Student: The target is ribosomal protein L39E from Negativicoccus succinicivorans: MAGNRDLIDGVSAALYNAFGVPVYTDFQRQNAIFPCFFIERITHGEEQELDRRYWRTNHFDIHYFATRDGVDIDTLELTDIADTMTLVLEYIDVGGALVRGERMEWRETDGVLHFYISYDFHIMRPREKVENMQTLDAKGRVNDGNKEN

The starting design is a 75-residue minibinder: GISYELEVEDLPEERQLLATIRITRDGVVRTVRISRPMRNITVERLAERGAKMARAVGNAPNFAALPAETEFTSN

Modelled complex:
Amino acid sequence: MAGNRDLIDGVSAALYNAFGVPVYTDFQRQNAIFPCFFIERITHGEEQELDRRYWRTNHFDIHYFATRDGVDIDTLELTDIADTMTLVLEYIDVGGALVRGERMEWRETDGVLHFYISYDFHIMRPREKVENMQTLDAKGRVNDGNKEN
Amino acid sequence: GISYELEVEDLPEERQLLATIRITRDGVVRTVRISRPMRNITVERLAERGAKMARAVGNAPNFAALPAETEFTSN
Repeated sequence: MAGNRDLIDGVSAALYNAFGVPVYTDFQRQNAIFPCFFIERITHGEEQELDRRYWRTNHFDIHYFATRDGVDIDTLELTDIADTMTLVLEYIDVGGALVRGERMEWRETDGVLHFYISYDFHIMRPREKVENMQTLDAKGRVNDGNKEN
Repeated sequence: GISYELEVEDLPEERQLLATIRITRDGVVRTVRISRPMRNITVERLAERGAKMARAVGNAPNFAALPAETEFTSN
């Protein structure tokens, strides 16, 4: 079953492989290496849809810090980073399945880029088997059902 | 590997510089276009920034899932 760690690992891997800079999930500015990302999950939810099928929702605020103090920033660099993020985060690997990022939005505040994105997906919770031979794995998958809104 | 072709050209009627970047990875081609006002950037700076974006996009795990063409324009 794809968990919250698989999602954060998927976002982190997408950013690191593309940009080659540190990606933090526990951020202390004084100890950080710049430039870097910080992944903050703003909210998450889970609702049962039918039987063992659940819908998970996740909203992120991904910070990009070009410099430690927010100074010496090329004002167009943050735009380029955001544009690149819209491409590299559109699909990420979450526990072996592609999950689509949606509702992308970004803004600059005090020299920091805030990139907002949502990853929503279905999971199947496993059912216990009393007969031998099969292990059911719950995996998240991206499909057209993700667009029910 | 990954190969990159980058070209920057003037669009004088629009007063824009246009960078066109073609990224080829494993036989798959993705084209990214970046258009910026001439007043904001030089050819050399746009080429430098386009190369950084191309490297990031080319290394993305989702490269094969990207649209064939993408455009980013600012005025």

Where do they meet?

Tutor: All structures and changes in binding here are computed, not measured. The target offers an acidic stretch, including Asp74, Asp80 and Asp83, which pairs with binder Arg36, Arg45 and Arg49. Binder Met53 rests on target Thr84, while binder Leu66, Thr70 and Phe72 gather around target Leu87. Farther along, binder Ala56 and the following loop meet target Ala14, Asn17, Ala18, Phe19, Val88 and Tyr91.

Student: How does the binder fare with Asn40Leu and Thr70Ile together?

Tutor: The pair is predicted to stabilize the complex and becomes the baseline, the design to beat. In a binder loop, Asn40 only grazes target Leu76, whereas Leu40 packs against Thr75 and Leu76. Strand position 70 touches target Leu87 before and after. Both mutations put nonpolar side chains against leucines, which plausibly helps, but their contributions cannot be separated.

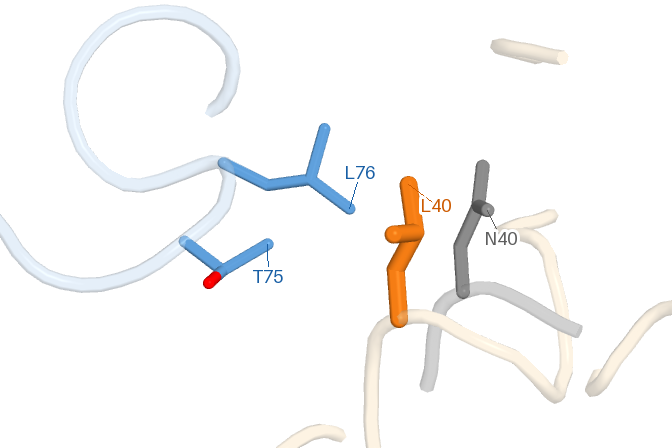
Asn40Leu beside target Thr75 and Leu76, with the old side chain gray, the new one orange and target residues blue. Each close-up shows one of several predicted models, with close polar atoms joined by dashes; the text counts only contacts that most of the models share.

Student: What about Lys52Arg, in the binder's helix?

Tutor: Computed binding goes up, and the mutation is kept. Lys52 has no lasting partner, but Arg52 forms a salt bridge with target Glu77 and lies against Ile81. Binder Arg49 also gains a bridge to Glu77. Arginine's longer reach and broad charged group probably suit this acidic surface.

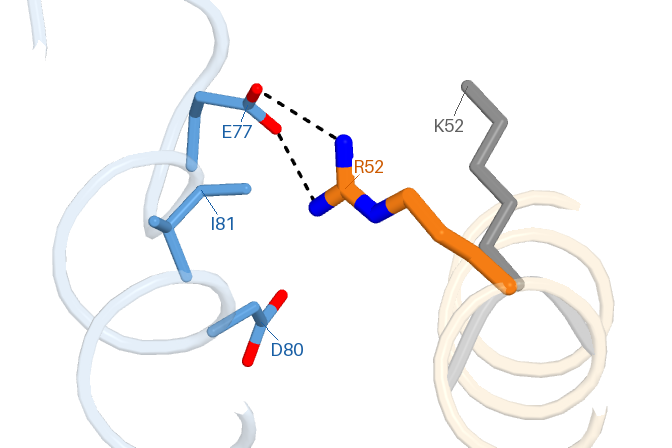
Lys52Arg with target Glu77, Asp80 and Ile81.

Student: And Asn62Gly, in the loop after the helix?

Tutor: It is expected to enhance affinity greatly, so it joins the baseline. Asn62 hydrogen-bonds to the backbone of target Leu87 and leans on Tyr91, while Gly62 merely brushes Tyr91. Nearby, binder Ala60 loses its packing with target Val88, but binder Asn59 gains target Asn17, and binder Pro61 gains target Ala14 and Ile92. Glycine's small size and backbone freedom may let its neighbours settle better.

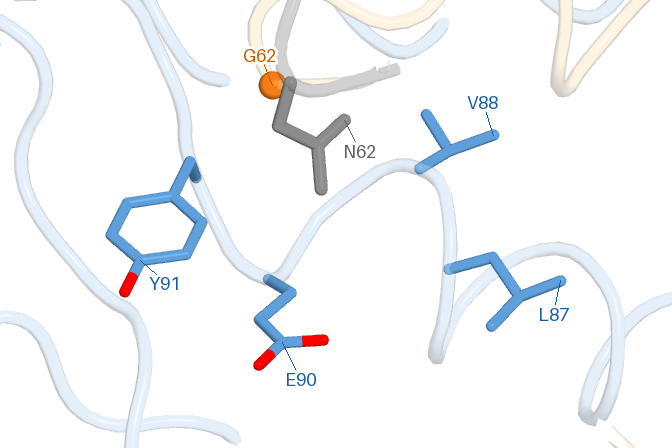
Asn62Gly with target Leu87, Val88, Glu90 and Tyr91.

Student: What does Ile70Tyr do?

Tutor: The score is about level, and Ile70 stays. Either side chain packs against target Leu87 from the binder's fourth strand. Binder Val32 and Phe72 add contacts with target Leu87 and Thr86 respectively, without evident benefit. There seems to be room for a ring, but no need for one.

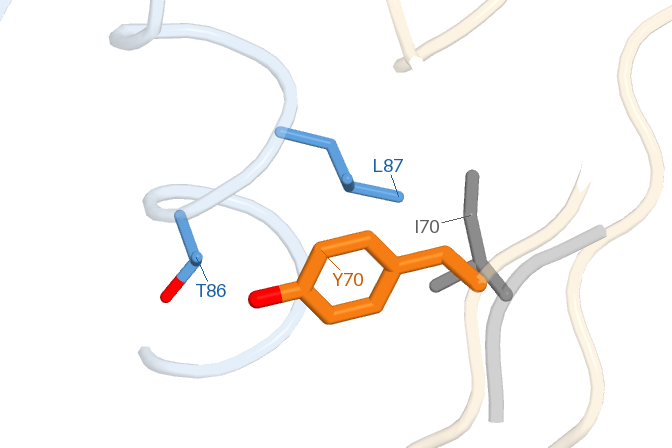
Ile70Tyr beside target Thr86 and Leu87.

Student: How about Pro61Ala?

Tutor: Computed binding hardly moves, so the baseline holds. The loop's proline sits against target Ala14 and Ile92; alanine instead skims Tyr91, Asp93 and Leu98. Binder Ala60 regains target Val88 as binder Asn59 leaves target Asn17, suggesting an exchange of comparable contacts.

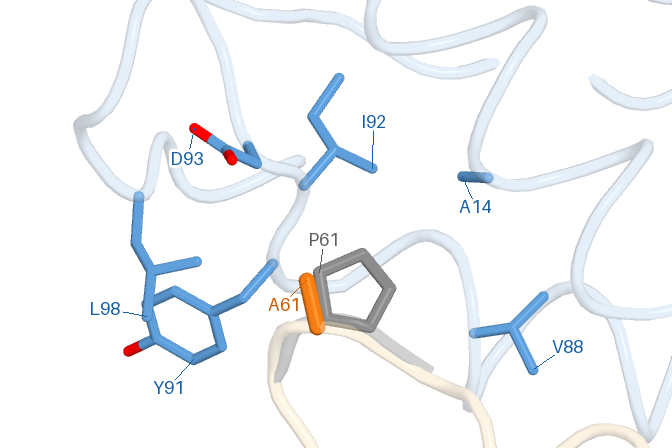
Pro61Ala among target Ala14, Val88, Tyr91, Ile92, Asp93 and Leu98.

Student: Back in the helix, what happens with Arg49Lys?

Tutor: Expected affinity is much the same, and Arg49 remains. Lysine gives up arginine's hydrogen bonds to the backbone of target Thr75 and Leu76, yet keeps the salt bridges to Glu77 and Asp80. Positive charge appears to be the main requirement here.

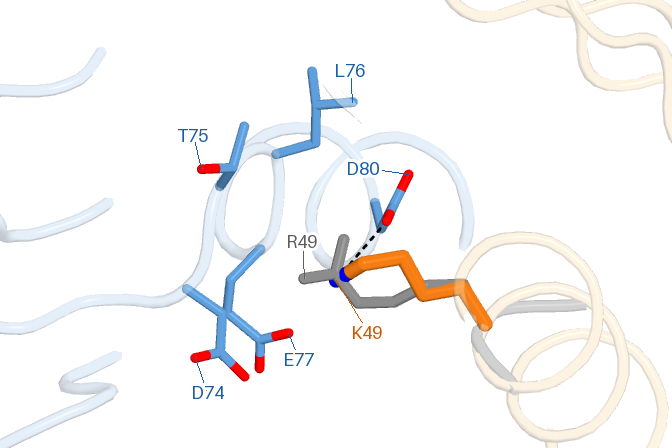
Arg49Lys with target Asp74, Thr75, Leu76, Glu77 and Asp80.

Student: And Arg45Ala, one helical turn earlier?

Tutor: That is predicted to destabilize the complex and is set aside. Arg45 makes a salt bridge with target Asp74, while alanine finds no stable contact. Binder Arg49 also loses its bridge to target Glu77, so Arg45 may help position this part of the helix.

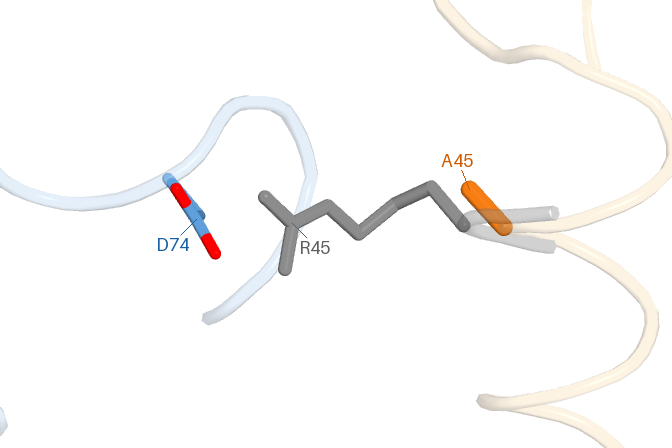
Arg45Ala near target Asp74.

Student: What about Arg45Pro?

Tutor: It is inferior to the baseline by the score. Proline does not engage the target, and although binder Arg49 takes over target Asp74, it loses its backbone hydrogen bonds to Thr75 and Leu76. Proline can strain a helix, but the alanine result suggests that losing arginine is explanation enough.

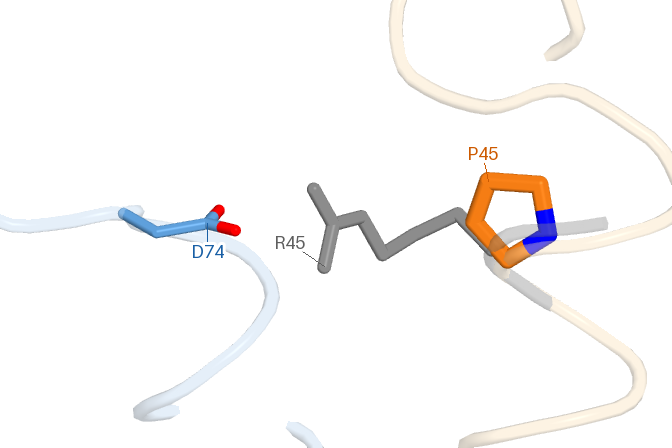
Arg45Pro near target Asp74.

Student: And Arg45Asn?

Tutor: Computed binding goes down, so Arg45 stays. Asparagine is polar but short and uncharged, and nothing replaces the bridge to target Asp74. Binder Arg49 loses some contacts too. Polarity alone apparently falls short.

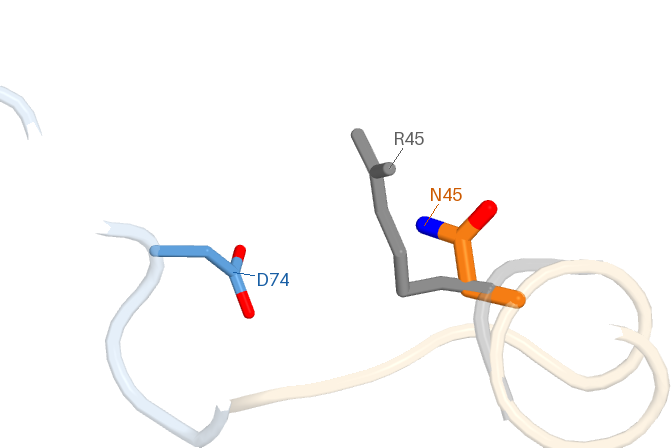
Arg45Asn near target Asp74.

Student: How do Met53His and Ala60Lys fare together?

Tutor: This mutant is far inferior by the score and is dropped. In the baseline, Met53 on the helix packs against target Asp83 and Thr84, and Ala60 in the loop lightly touches target Leu87 and Val88. The mutant cannot be placed reliably on the target, so its contacts offer no explanation. A rigid polar ring replacing methionine, or a charge near nonpolar residues, could each be responsible.

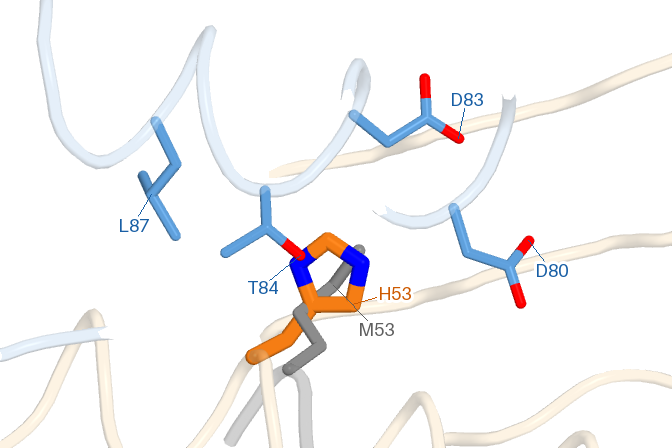
Met53His with target Asp80, Asp83, Thr84 and Leu87.

Student: What of Val32Leu with Gly62Val?

Tutor: They are expected to reduce affinity sharply, and neither is kept. In the binder's third strand, position 32 loses its faint contact with target Leu87. Val62 packs against target Tyr91 and Leu98, more than glycine does, yet binder Arg49 and Arg52 lose their bridges to target Glu77. A branched residue in the loop may shift the whole binder. That fits glycine's advantage over asparagine, although Leu32 could share the blame.

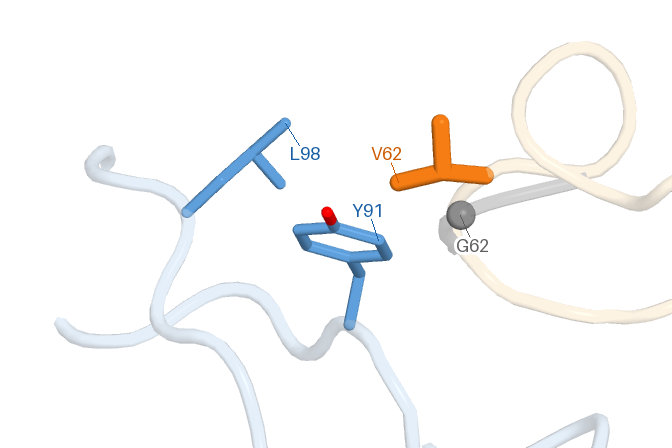
Gly62Val beside target Tyr91 and Leu98.

Student: Suppose Arg45Lys is combined with Arg49Lys?

Tutor: Computed binding goes down, and both arginines stay. Lys45 fails to hold target Asp74, while Lys49 keeps the bridge to target Asp80 but not Glu77. Since Arg49Lys alone changes little, the loss probably comes from position 45 or from the combination. Position 45 seems to need arginine's reach as well as its charge.

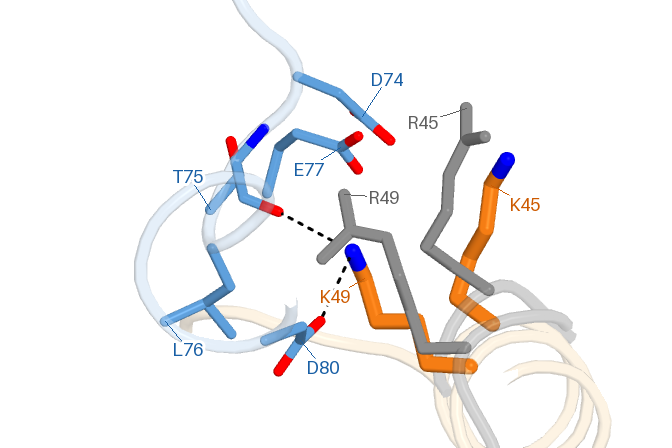
Arg45Lys and Arg49Lys with target Asp74, Thr75, Leu76, Glu77 and Asp80.

Student: What does Met53Gln do?

Tutor: It is predicted to destabilize the complex severely, so Met53 remains. Methionine's packing against target Asp83 and Thr84 gives way to contact with Asp80 and hydrogen bonds to its backbone and to Thr84. Meanwhile, binder Arg49 and Arg52 lose their bridges to target Glu77. Burying an amide means stripping away its water, and the new hydrogen bonds may not repay that cost. A flexible nonpolar side chain seems to fit better.

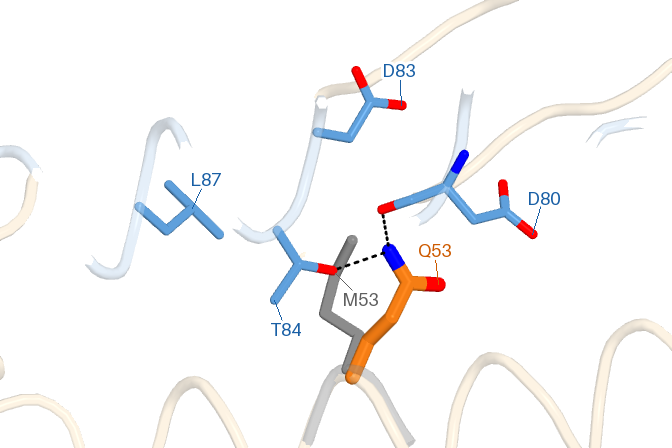
Met53Gln with target Asp80, Asp83, Thr84 and Leu87.

Student: And Ser74Val, in the binder's fourth strand?

Tutor: Predicted stability is essentially unchanged, and serine is retained. Valine packs against target Leu76, which serine only grazes. The nonpolar match is reasonable, but so near the binder's terminus it may count for little.

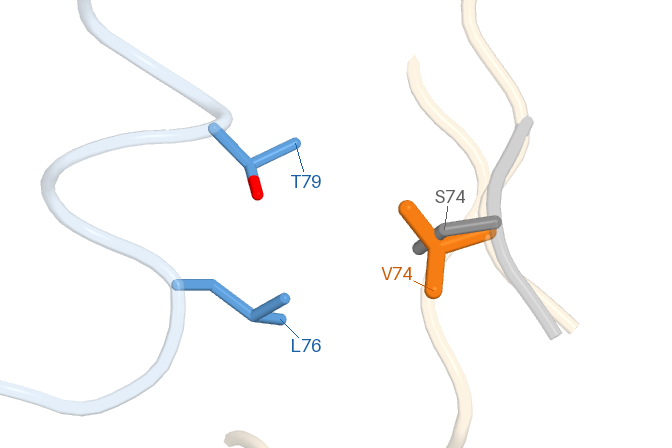
Ser74Val beside target Leu76 and Thr79.

Student: How about Arg52Tyr?

Tutor: Computed binding goes down steeply, and the baseline stands. Arg52 bridges to target Glu77 and rests on Ile81, whereas the mutant has no trustworthy bound arrangement to inspect. Tyrosine lacks the charge, but the earlier lysine is accommodated without a steady bridge, so the ring's bulk may matter too.

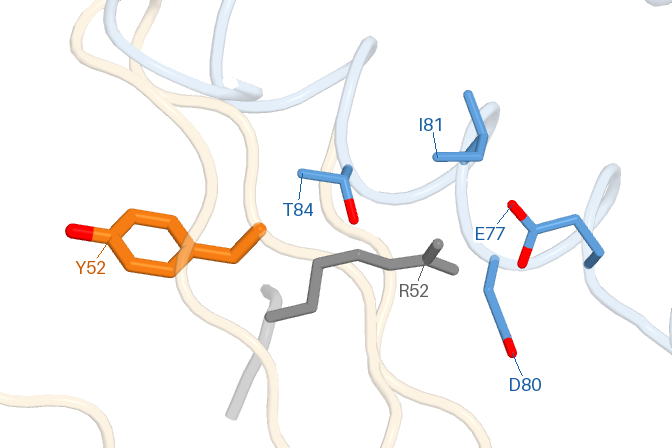
Arg52Tyr laid onto the earlier design's pose, with target Glu77, Asp80, Ile81 and Thr84.

Student: What happens when Ile70Tyr comes with Phe72His?

Tutor: The mutant is neither superior nor inferior by the score and is not adopted. Both new strand residues hydrogen-bond to target Asp83. His72 lacks phenylalanine's contact with target Leu87, but Tyr70 still covers that leucine and extends to Asp83 and Thr86. Elsewhere some packing is gained and some lost, so the changes may simply cancel.

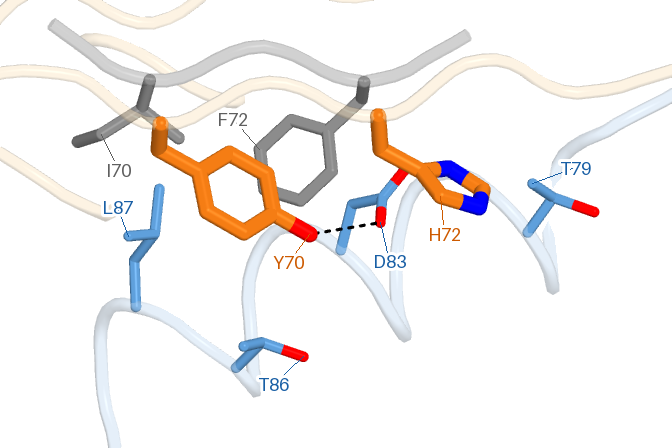
Ile70Tyr and Phe72His with target Thr79, Asp83, Thr86 and Leu87.

Student: And Ile41Val?

Tutor: No real change in affinity is expected, and Ile41 stays. Either loop residue only skims target Leu76. Binder Arg49 loses its hydrogen bond to that leucine's backbone, which Arg49Lys also suggests is dispensable.

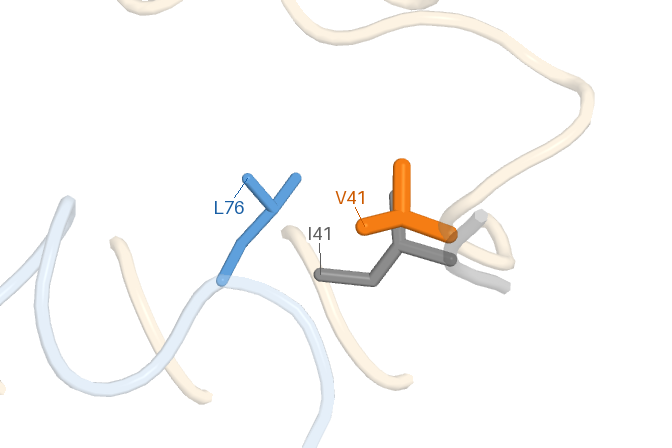
Ile41Val beside target Leu76.

Student: What about Ala65Gln?

Tutor: Computed binding holds steady, leaving Ala65 in place. From its loop, glutamine keeps alanine's contact with target Tyr91 and also reaches Leu98. The position seems to accept a longer side chain without rewarding it.

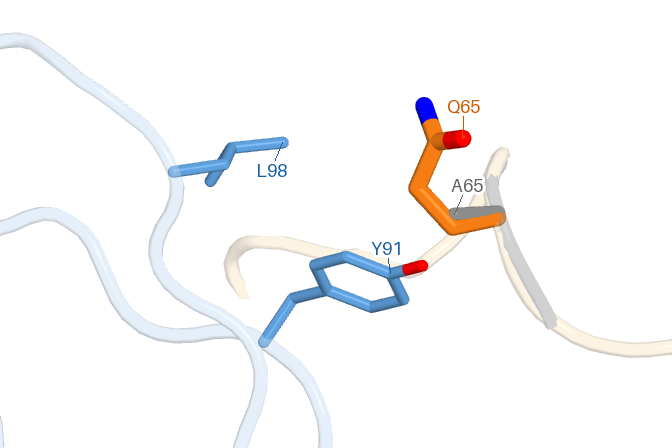
Ala65Gln beside target Tyr91 and Leu98.

Student: Which design ranks best overall?

Tutor: The baseline carrying Asn40Leu, Lys52Arg, Asn62Gly and Thr70Ile. It is far superior to the start by the score, and its interface is predicted with confidence.

Its sequence is: GISYELEVEDLPEERQLLATIRITRDGVVRTVRISRPMRLITVERLAERGARMARAVGNAPGFAALPAEIEFTSN

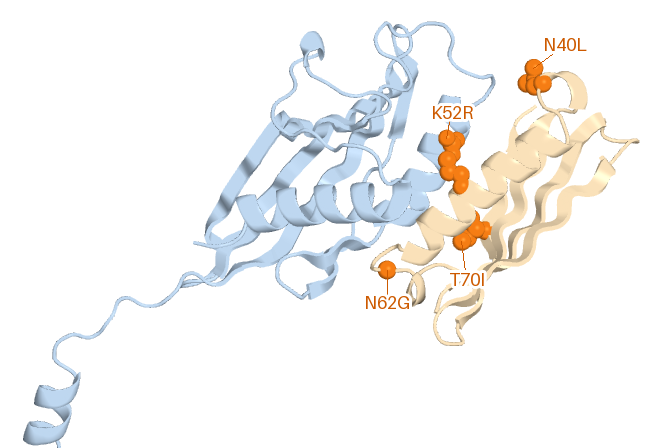
The whole final complex, with the target pale blue, the binder pale orange and side chains that differ from the start as orange spheres.

Student: So what does this target want from a binder?

Tutor: The predictions favor positive side chains along its acidic stretch: binder Arg45 for target Asp74, Arg52 for Glu77, and arginine or lysine at binder position 49 for Glu77 and Asp80. Binder Arg36 bridges to target Asp80 and Asp83, though no mutant tests it. Amid these charges, they favor nonpolar Met53 on the binder against target Asp83 and Thr84, and in the binder's loop, tiny Gly62.

Nonpolar cover completes the modelled interface, with binder Leu40 on target Leu76, and binder Val57, Leu66, Ile70 and Phe72 around target Leu87. The evidence for Leu40 and Ile70 comes only as a pair, and Tyr70 with His72 serves about equally.

The predictions argue against replacing binder Arg45, putting tyrosine at 52 or making 53 polar, and probably against bulk at 62. Extra contacts at binder positions 65, 70 or 74 bring no clear computed gain by themselves.